Interviewer: A tryptophan sits on a helix of our target, a DUF2442 domain-containing protein from Bacteroidota, and a nanobody is modelled against it. Numbering is sequential along each chain.

Target: MGIVSNRRKDQELKVVFNDDSLILELDGKETAIPLLWYQSLLQASAEEKANWILSDDGNKLIWKNLNIEILI

Starting nanobody: AVQLQASGGGFVQPGGSLRLSCAASGFTVSDYTTNWFRQAPGKEREFVSEIGSSGGSTYYADSVKGRFTISRDNSKNTVYLQMNSLRAEDTATYYCAKAPSDEDPLLGAPYWGQGTQVTVSS

Modelled complex:
């Protein structure tokens, strides 16, 4: 799941997982969020980790099958 | 200022129960993931339980699954940990924490409260 309709033209959101972190990149800024604090996501398969959407207002990443949200 | 205050610890015999509280101020608990961690002397900090934002989904370490229940009361801005069937190995200082997110002013760092001591002794 990717980008939602309310995204500005000059913004790009990338979500990447490494072994222990969620790497969020927006407009050249990078934040590493340790998955230690999101155990259901840490333990999820690579497919489930990738299965996120943005909220309608663009301020949350949502994993519907895991029922977790992360404010961005 | 963001503050988290864990309370409700104490001394209890094996098989006993305690309920811990994590009162939050400076933020709305239902907007974030809240964790319980514990640390015994000489040991590394250990994940215990998590409750997610909004829908309140829960997750537990295998060592406590079936014995501990995390919950949230949004009207009191407080997260709880109900601990049943306590064992000696549950002895630790218990901490609640606001999980990091990208919007946090501290660049995604967790906020920790002061811990509360739980001692399970026969």
């Amino acid at each position: 799941m990717g980008i939602v309709s309310n995204r500005r033209k000059d913004q790009e959101l990338k979500v990447v997982f490494n072994d222990d972190s969620l790497i969020l990149e927006l407009d050249g800024k990078e934040t590493a969020i340790p998955l230690l604090w999101y155990q259901s996501l840490l333990q999820a398969s690579a497919e489930e980790k990738a299965n996120w959407i943005l909220s309608d207002d663009g301020n949350k990443l949502i994993w519907k099958n895991l029922n977790i949200e992360i404010l961005i | 200022a963001v503050q988290l205050q864990a309370s409700g610890g104490g001394f209890v015999q094996p098989g006993g129960s305690l309920r811990l509280s994590c009162a939050a101020s400076g933020f709305t608990v239902s907007d974030y993931t809240t964790n319980w961690f514990r640390q015994a002397p000489g040991k590394e900090r250990e994940f215990v339980s998590e409750i997610g934002s909004s829908g309140g989904s829960t997750y537990y370490a295998d060592s406590v699954k079936g014995r501990f229940t995390i919950s949230r009361d949004n009207s009191k801005n407080t997260v709880y940990l109900q601990m049943n069937s306590l064992r000696a190995e549950d002895t630790a200082t218990y901490y609640c924490a606001k999980a990091p997110s990208d919007e946090d002013p501290l660049l995604g760092a967790p906020y920790w409260g002061q811990g509360t001591q739980v001692t399970v002794s026969s």

How are the mutants judged?

Designer: Structures and outcomes alike come from computation, with no laboratory measurement behind them. Each mutant is compared with the parent sequence, the best nanobody so far.

Interviewer: The binder's T33, in CDR1, rests against target Y38. What is the verdict on T33R?

Designer: Detrimental, by prediction. No reliable pose emerges, so I can only infer that a long, charged arginine fits poorly beside that ring.

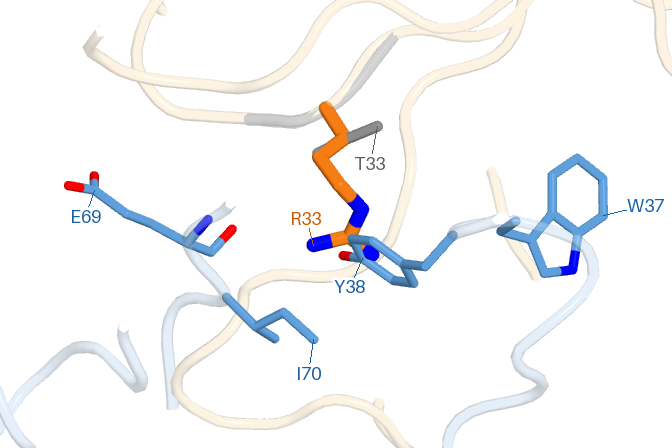
T33R is laid onto the parent's pose near target W37 and Y38, with the old side chain gray, the new one orange and target residues blue. Only one of the repeated predictions is pictured each time, with dashes for its possible hydrogen bonds; the discussion ignores those that don't recur across predictions.

Interviewer: A99, in CDR3, touches target W37 and Y38. Should we expect A99K to improve the binder?

Designer: No, expect a steep decline. The mutant cannot be placed with confidence, but lysine probably needs more room than these aromatic residues leave.

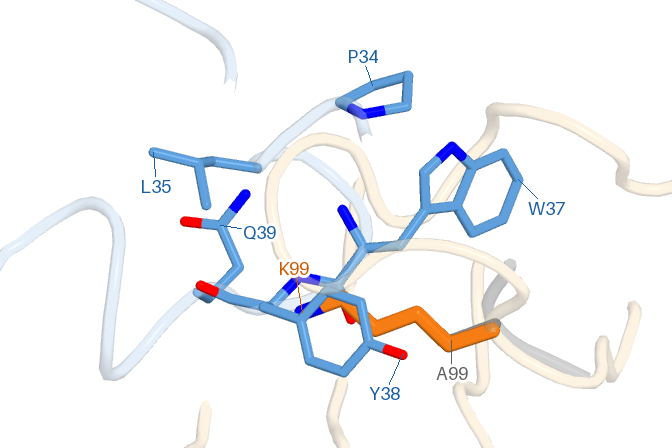
A99K is overlaid on the parent's pose beside target P34, W37 and Y38.

Interviewer: CDR1's N35 lies against target W37 and hydrogen-bonds to its backbone. Will N35E let the binder engage more strongly?

Designer: No, far less strongly, the prediction says, and the pose is uncertain. Asparagine's amide can donate a hydrogen bond and charged glutamate cannot, which may matter against backbone.

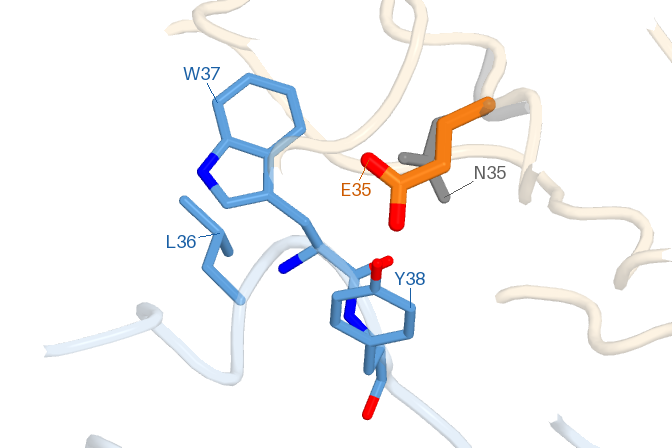
N35E is superimposed on the parent's pose with target L36, W37 and Y38.

Interviewer: E50, in CDR2, touches target Y38 and hydrogen-bonds to S40 and the Q39 backbone. How does predicted affinity change with E50N?

Designer: It falls, so the starting design remains the parent sequence. There is no dependable pose to inspect, though the shorter asparagine may not reach those partners.

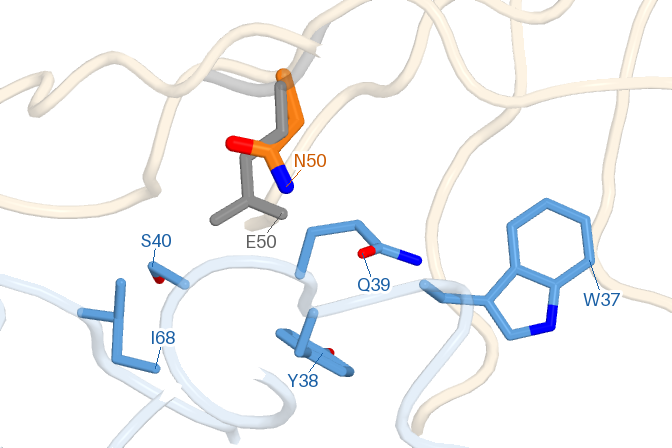
E50N is set on the parent's pose near target Y38, Q39 and S40.

Interviewer: CDR3's D102 touches target L24 and I72, hydrogen-bonds to T31 and pairs backbone to backbone with L71. Your verdict on D102Y?

Designer: Predicted to be beneficial, and it is carried forward. Tyrosine keeps the backbone pairing, packs against target L24, L26, T31 and I72, and hydrogen-bonds to the L26 and K29 backbones. Binder E50 also gains a bond to the target's S40 backbone. The ring likely suits this greasy patch better than a charge, while its hydroxyl can reach polar backbone.

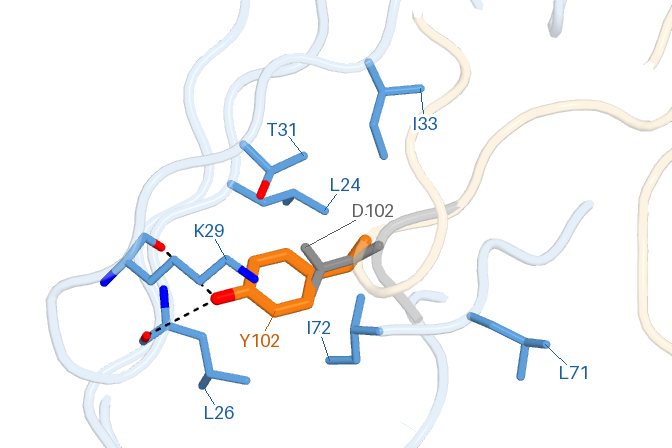
D102Y is shown among target L24, L26, K29, T31, L71 and I72.

Interviewer: In the same loop, S101 contacts target L71, and P105 contacts target T31. Would S101G+P105V improve the binder?

Designer: Yes, improvement is expected, and this becomes the parent sequence. G101 only grazes target I33, Y38, I70 and L71, while V105 reaches I33 as well as T31. Binder S54 loses its bond to target E69. Added packing or a more flexible loop could help, but neither substitution is tested alone.

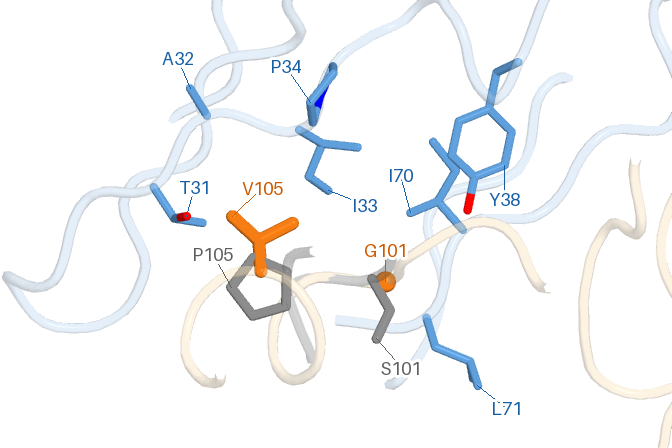
S101G+P105V appears with target T31, I33, Y38, I70 and L71.

Interviewer: CDR1's T34 has no consistent target contact, CDR2's Y59 lies against target Q39, S40 and Q43, and binder V105 meets target T31 and I33. Will T34M+Y59F+V105S engage more strongly?

Designer: Yes, more strongly as modelled, and all three are kept. M34 has no consistent contact either, and F59 retains tyrosine's neighbours. S105 touches target T31 and hydrogen-bonds to it and the A32 backbone, while binder L106 gains contact with T31. Serine plausibly suits this strand's polar groups, though the credit cannot be divided.

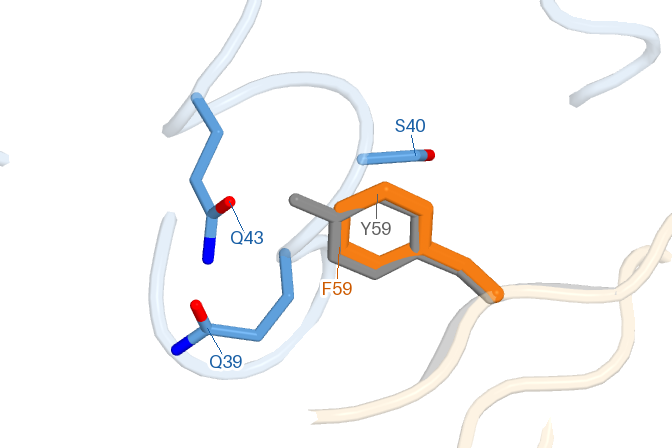
Y59F is shown against target Q39, S40 and Q43.

Interviewer: Binder F59 now covers target Q39, S40 and Q43, and CDR3's L106 touches target T31. Describe the change from F59Y+L106F.

Designer: Predicted affinity holds steady, and the parent sequence stays. Y59 keeps the same partners, and F106 spreads over target K29, E30 and T31, but binder S105 loses its bond to the A32 backbone. Gains and losses may cancel.

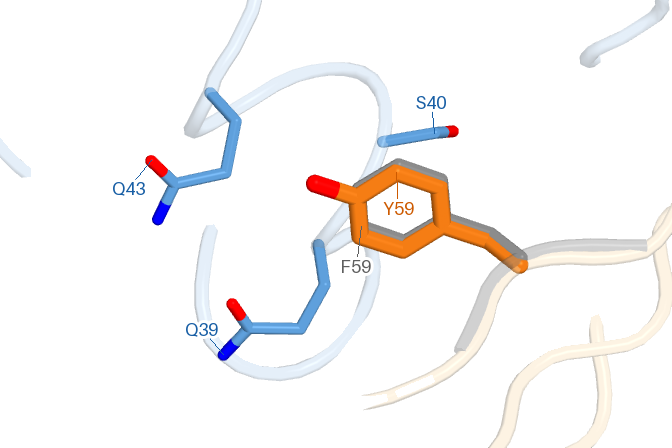
F59Y is drawn beside target Q39, S40 and Q43.

Interviewer: Binder G101 just brushes target I33, Y38, I70 and L71. What is the verdict on G101Y?

Designer: Strongly detrimental, by prediction. Tyrosine contacts target L71 and I72. Binder E50 gains contact with target Y38, and binder S54 replaces S53 in bonding to target E69, but the binder's P100 backbone loses its bond to Y38. The bulky ring probably pushes CDR3 out of position.

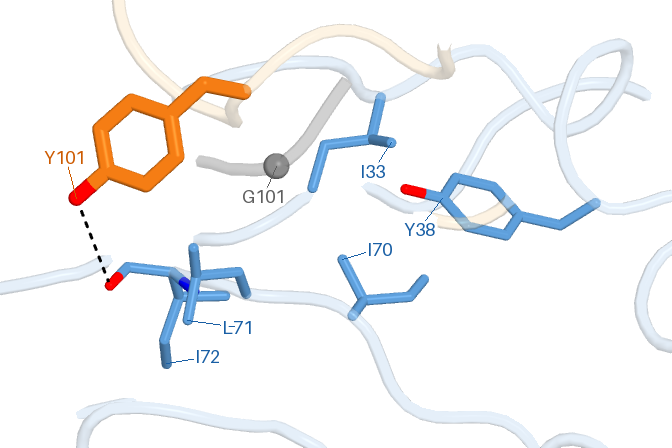
G101Y appears among target I33, Y38, I70, L71 and I72.

Interviewer: In the parent sequence, P100 makes that bond and leans on target W37, while S105 bonds to target T31 and the A32 backbone. Should we expect improvement from P100M+S105L?

Designer: No, expect a large decline. M100 preserves proline's contacts, and L105 trades hydrogen bonds for packing against target T31, I33 and P34. Binder Y102 loses its bond to the target's K29 backbone, and binder L106 leaves T31. Lost polar contacts, lost proline rigidity or both may be responsible.

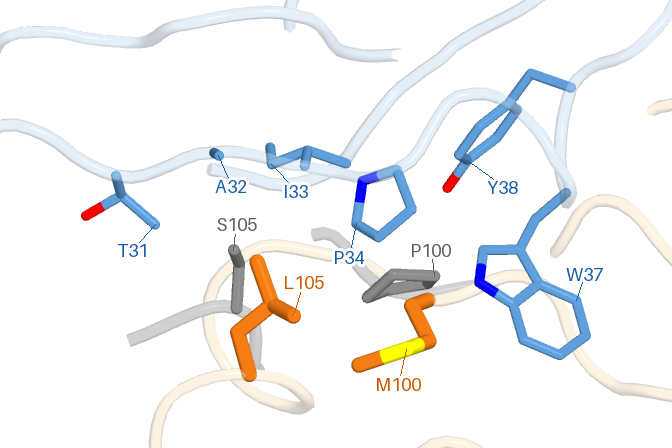
P100M+S105L is shown with target T31, A32, I33, P34, W37 and Y38.

Interviewer: CDR2's S57 bonds to the target's L66 and N67 backbones, and binder A99 sits against target W37 and Y38. Will S57E+A99T engage more strongly?

Designer: No, much less strongly in the prediction. E57 touches N67 without those bonds. T99 keeps alanine's contacts and adds a bond to Y38. Binder S105 gains target I33, while binder F37 loses target L36. Crowding at 99 would agree with the lysine result, but the lost serine bonds could matter too.

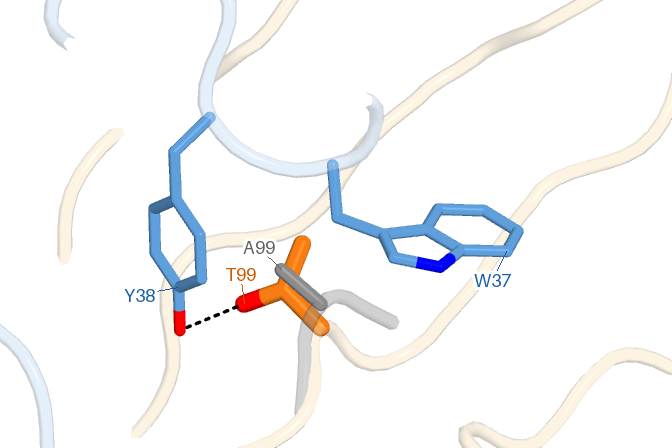
A99T is drawn beside target W37 and Y38.

Interviewer: Binder S105 bonds to target T31 and the A32 backbone. What does S105R do to predicted affinity?

Designer: It falls. Arginine stretches along target T31 through P34 and keeps the A32 bond, but the T31 bond goes, as does binder L106's contact there. A compact side chain seems to fit this strand better.

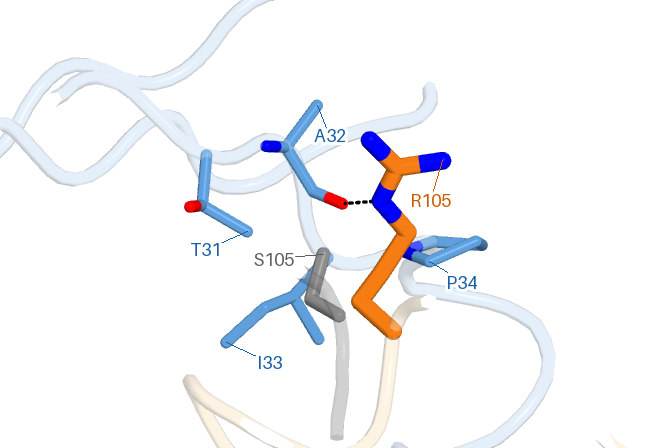
S105R appears alongside target T31, A32, I33 and P34.

Interviewer: Binder F59 meets target Q39, S40 and Q43, and binder L106 meets target T31. Your verdict on F59W+L106I?

Designer: Detrimental, as computed. W59 keeps those partners, I106 adds target K29, and binder E50 gains packing with target Y38 and Q39. Binder S53 loses its bond to target E69. These contacts do not clearly explain the decline.

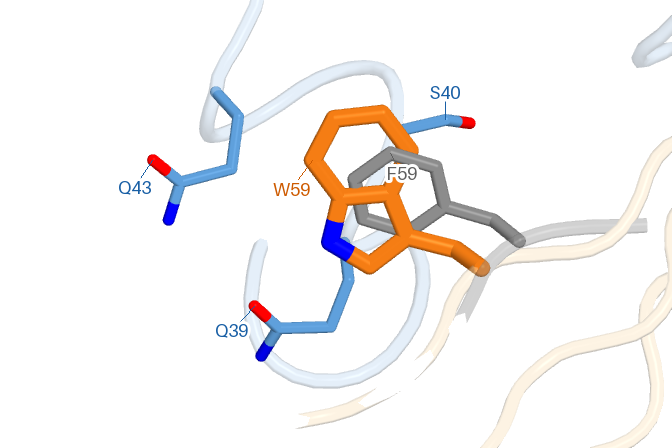
F59W is shown with target Q39, S40 and Q43.

Interviewer: The binder bonds to target backbone through N35 at W37, E50 at Q39 and S40, and S57 at L66 and N67. E50 also bonds to the S40 side chain. Would N35K+E50Y+S57Y be an improvement?

Designer: No, expect a sharp decline. K35 touches target W37 and bonds to the L36 backbone, Y50 touches Q39 and keeps only the S40 side-chain bond, and Y57 simply rests on N67. Binder S105 and L106 gain target I33 and K29 respectively, but framework F37 loses target L36 and W37. Together, the larger residues likely disrupt a close polar fit.

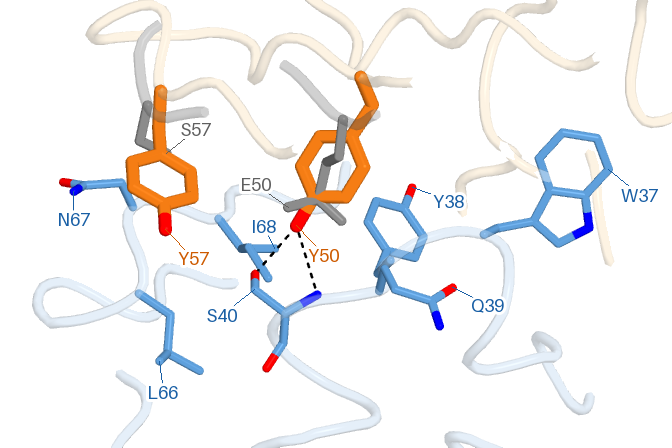
E50Y+S57Y is drawn near target Q39, S40, L66 and N67.

Interviewer: CDR1's D31 hardly reaches target L71. Will D31Q make the binder engage more strongly?

Designer: No, about as strongly by prediction, so it is not kept. Glutamine also just skims L71, though binder Y102 regains a bond to the target's L26 backbone. Position 31 is probably too peripheral to matter much.

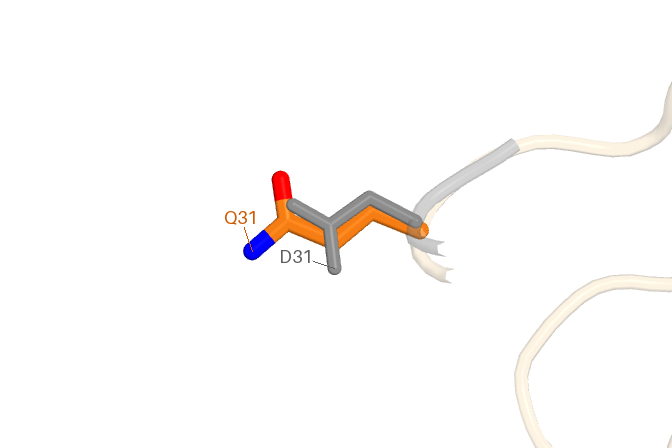
D31Q is shown with no target residue close enough to draw.

Interviewer: CDR2's G52 lightly touches target N67, and binder G101 grazes target I33, Y38, I70 and L71. Describe the change from G52K+G101S.

Designer: Predicted affinity rises, making this the parent sequence. K52 packs against target N67 and I68 and hydrogen-bonds to S40 and the L66 backbone, where binder S57 loses its bond. S101 contacts target L71, and binder Y102 gains the L26 backbone bond. Lysine plausibly bridges a gap that glycine leaves open, though its effect is not separated from serine's.

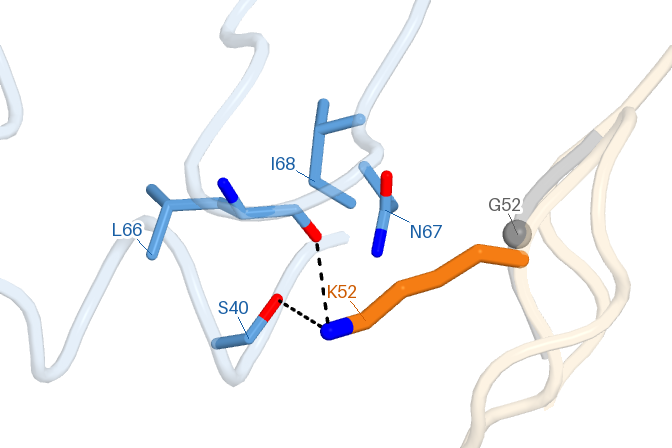
G52K appears among target S40, L66, N67 and I68.

Interviewer: With binder K52 spanning target S40 and L66 through I68, and binder N35 bonded to the W37 backbone, what is the verdict on N35Y+K52T?

Designer: Predicted to be highly detrimental. Y35 touches target W37 and bonds to the W37 and Y38 backbones, while T52 reaches only N67, touching it and bonding to its backbone. Binder F59 loses target S40, and binder Y111 loses W37. Crowding at 35, the missing lysine bridge or both could explain it.

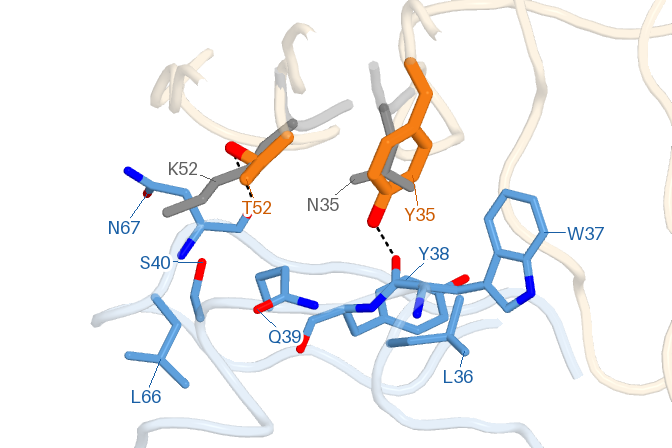
N35Y+K52T is shown with target W37, Y38, S40, L66 and N67.

Interviewer: Which design comes out best overall?

Designer: The one carrying T34M+G52K+Y59F+D102Y+P105S, with position 101 back at serine. It is predicted to be far better than the start, with a confidently modelled interface.

Its sequence is: AVQLQASGGGFVQPGGSLRLSCAASGFTVSDYTMNWFRQAPGKEREFVSEIKSSGGSTFYADSVKGRFTISRDNSKNTVYLQMNSLRAEDTATYYCAKAPSYEDSLLGAPYWGQGTQVTVSS

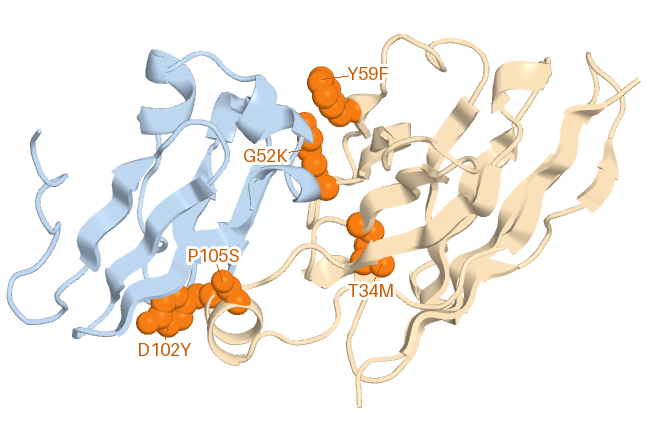
The final complex shows the target in pale blue and the binder in pale orange, with side chains that differ from the start as orange spheres.

Interviewer: What does this target want from a binder?

Designer: The predictions favor a snug seat for target W37 and Y38, built from binder T33, F37, A97, A99, P100, Y111 and W112, with alanine keeping 99 small. Around it, they favor hydrogen bonds to target backbone from asparagine at 35, glutamate at 50 and probably a long lysine at 52.

Along the target's strands, the clearest gain is tyrosine at binder 102, covering target L24, L26 and I72. The better designs also have glycine or serine at 101, a compact residue such as serine at 105, and phenylalanine or tyrosine at 59.

The predictions argue against bulk at binder 99 and 101, arginine at 33 or 105, and replacing N35 or E50. Extra contact seems to be worth little when it disturbs the fit around the target's tryptophan.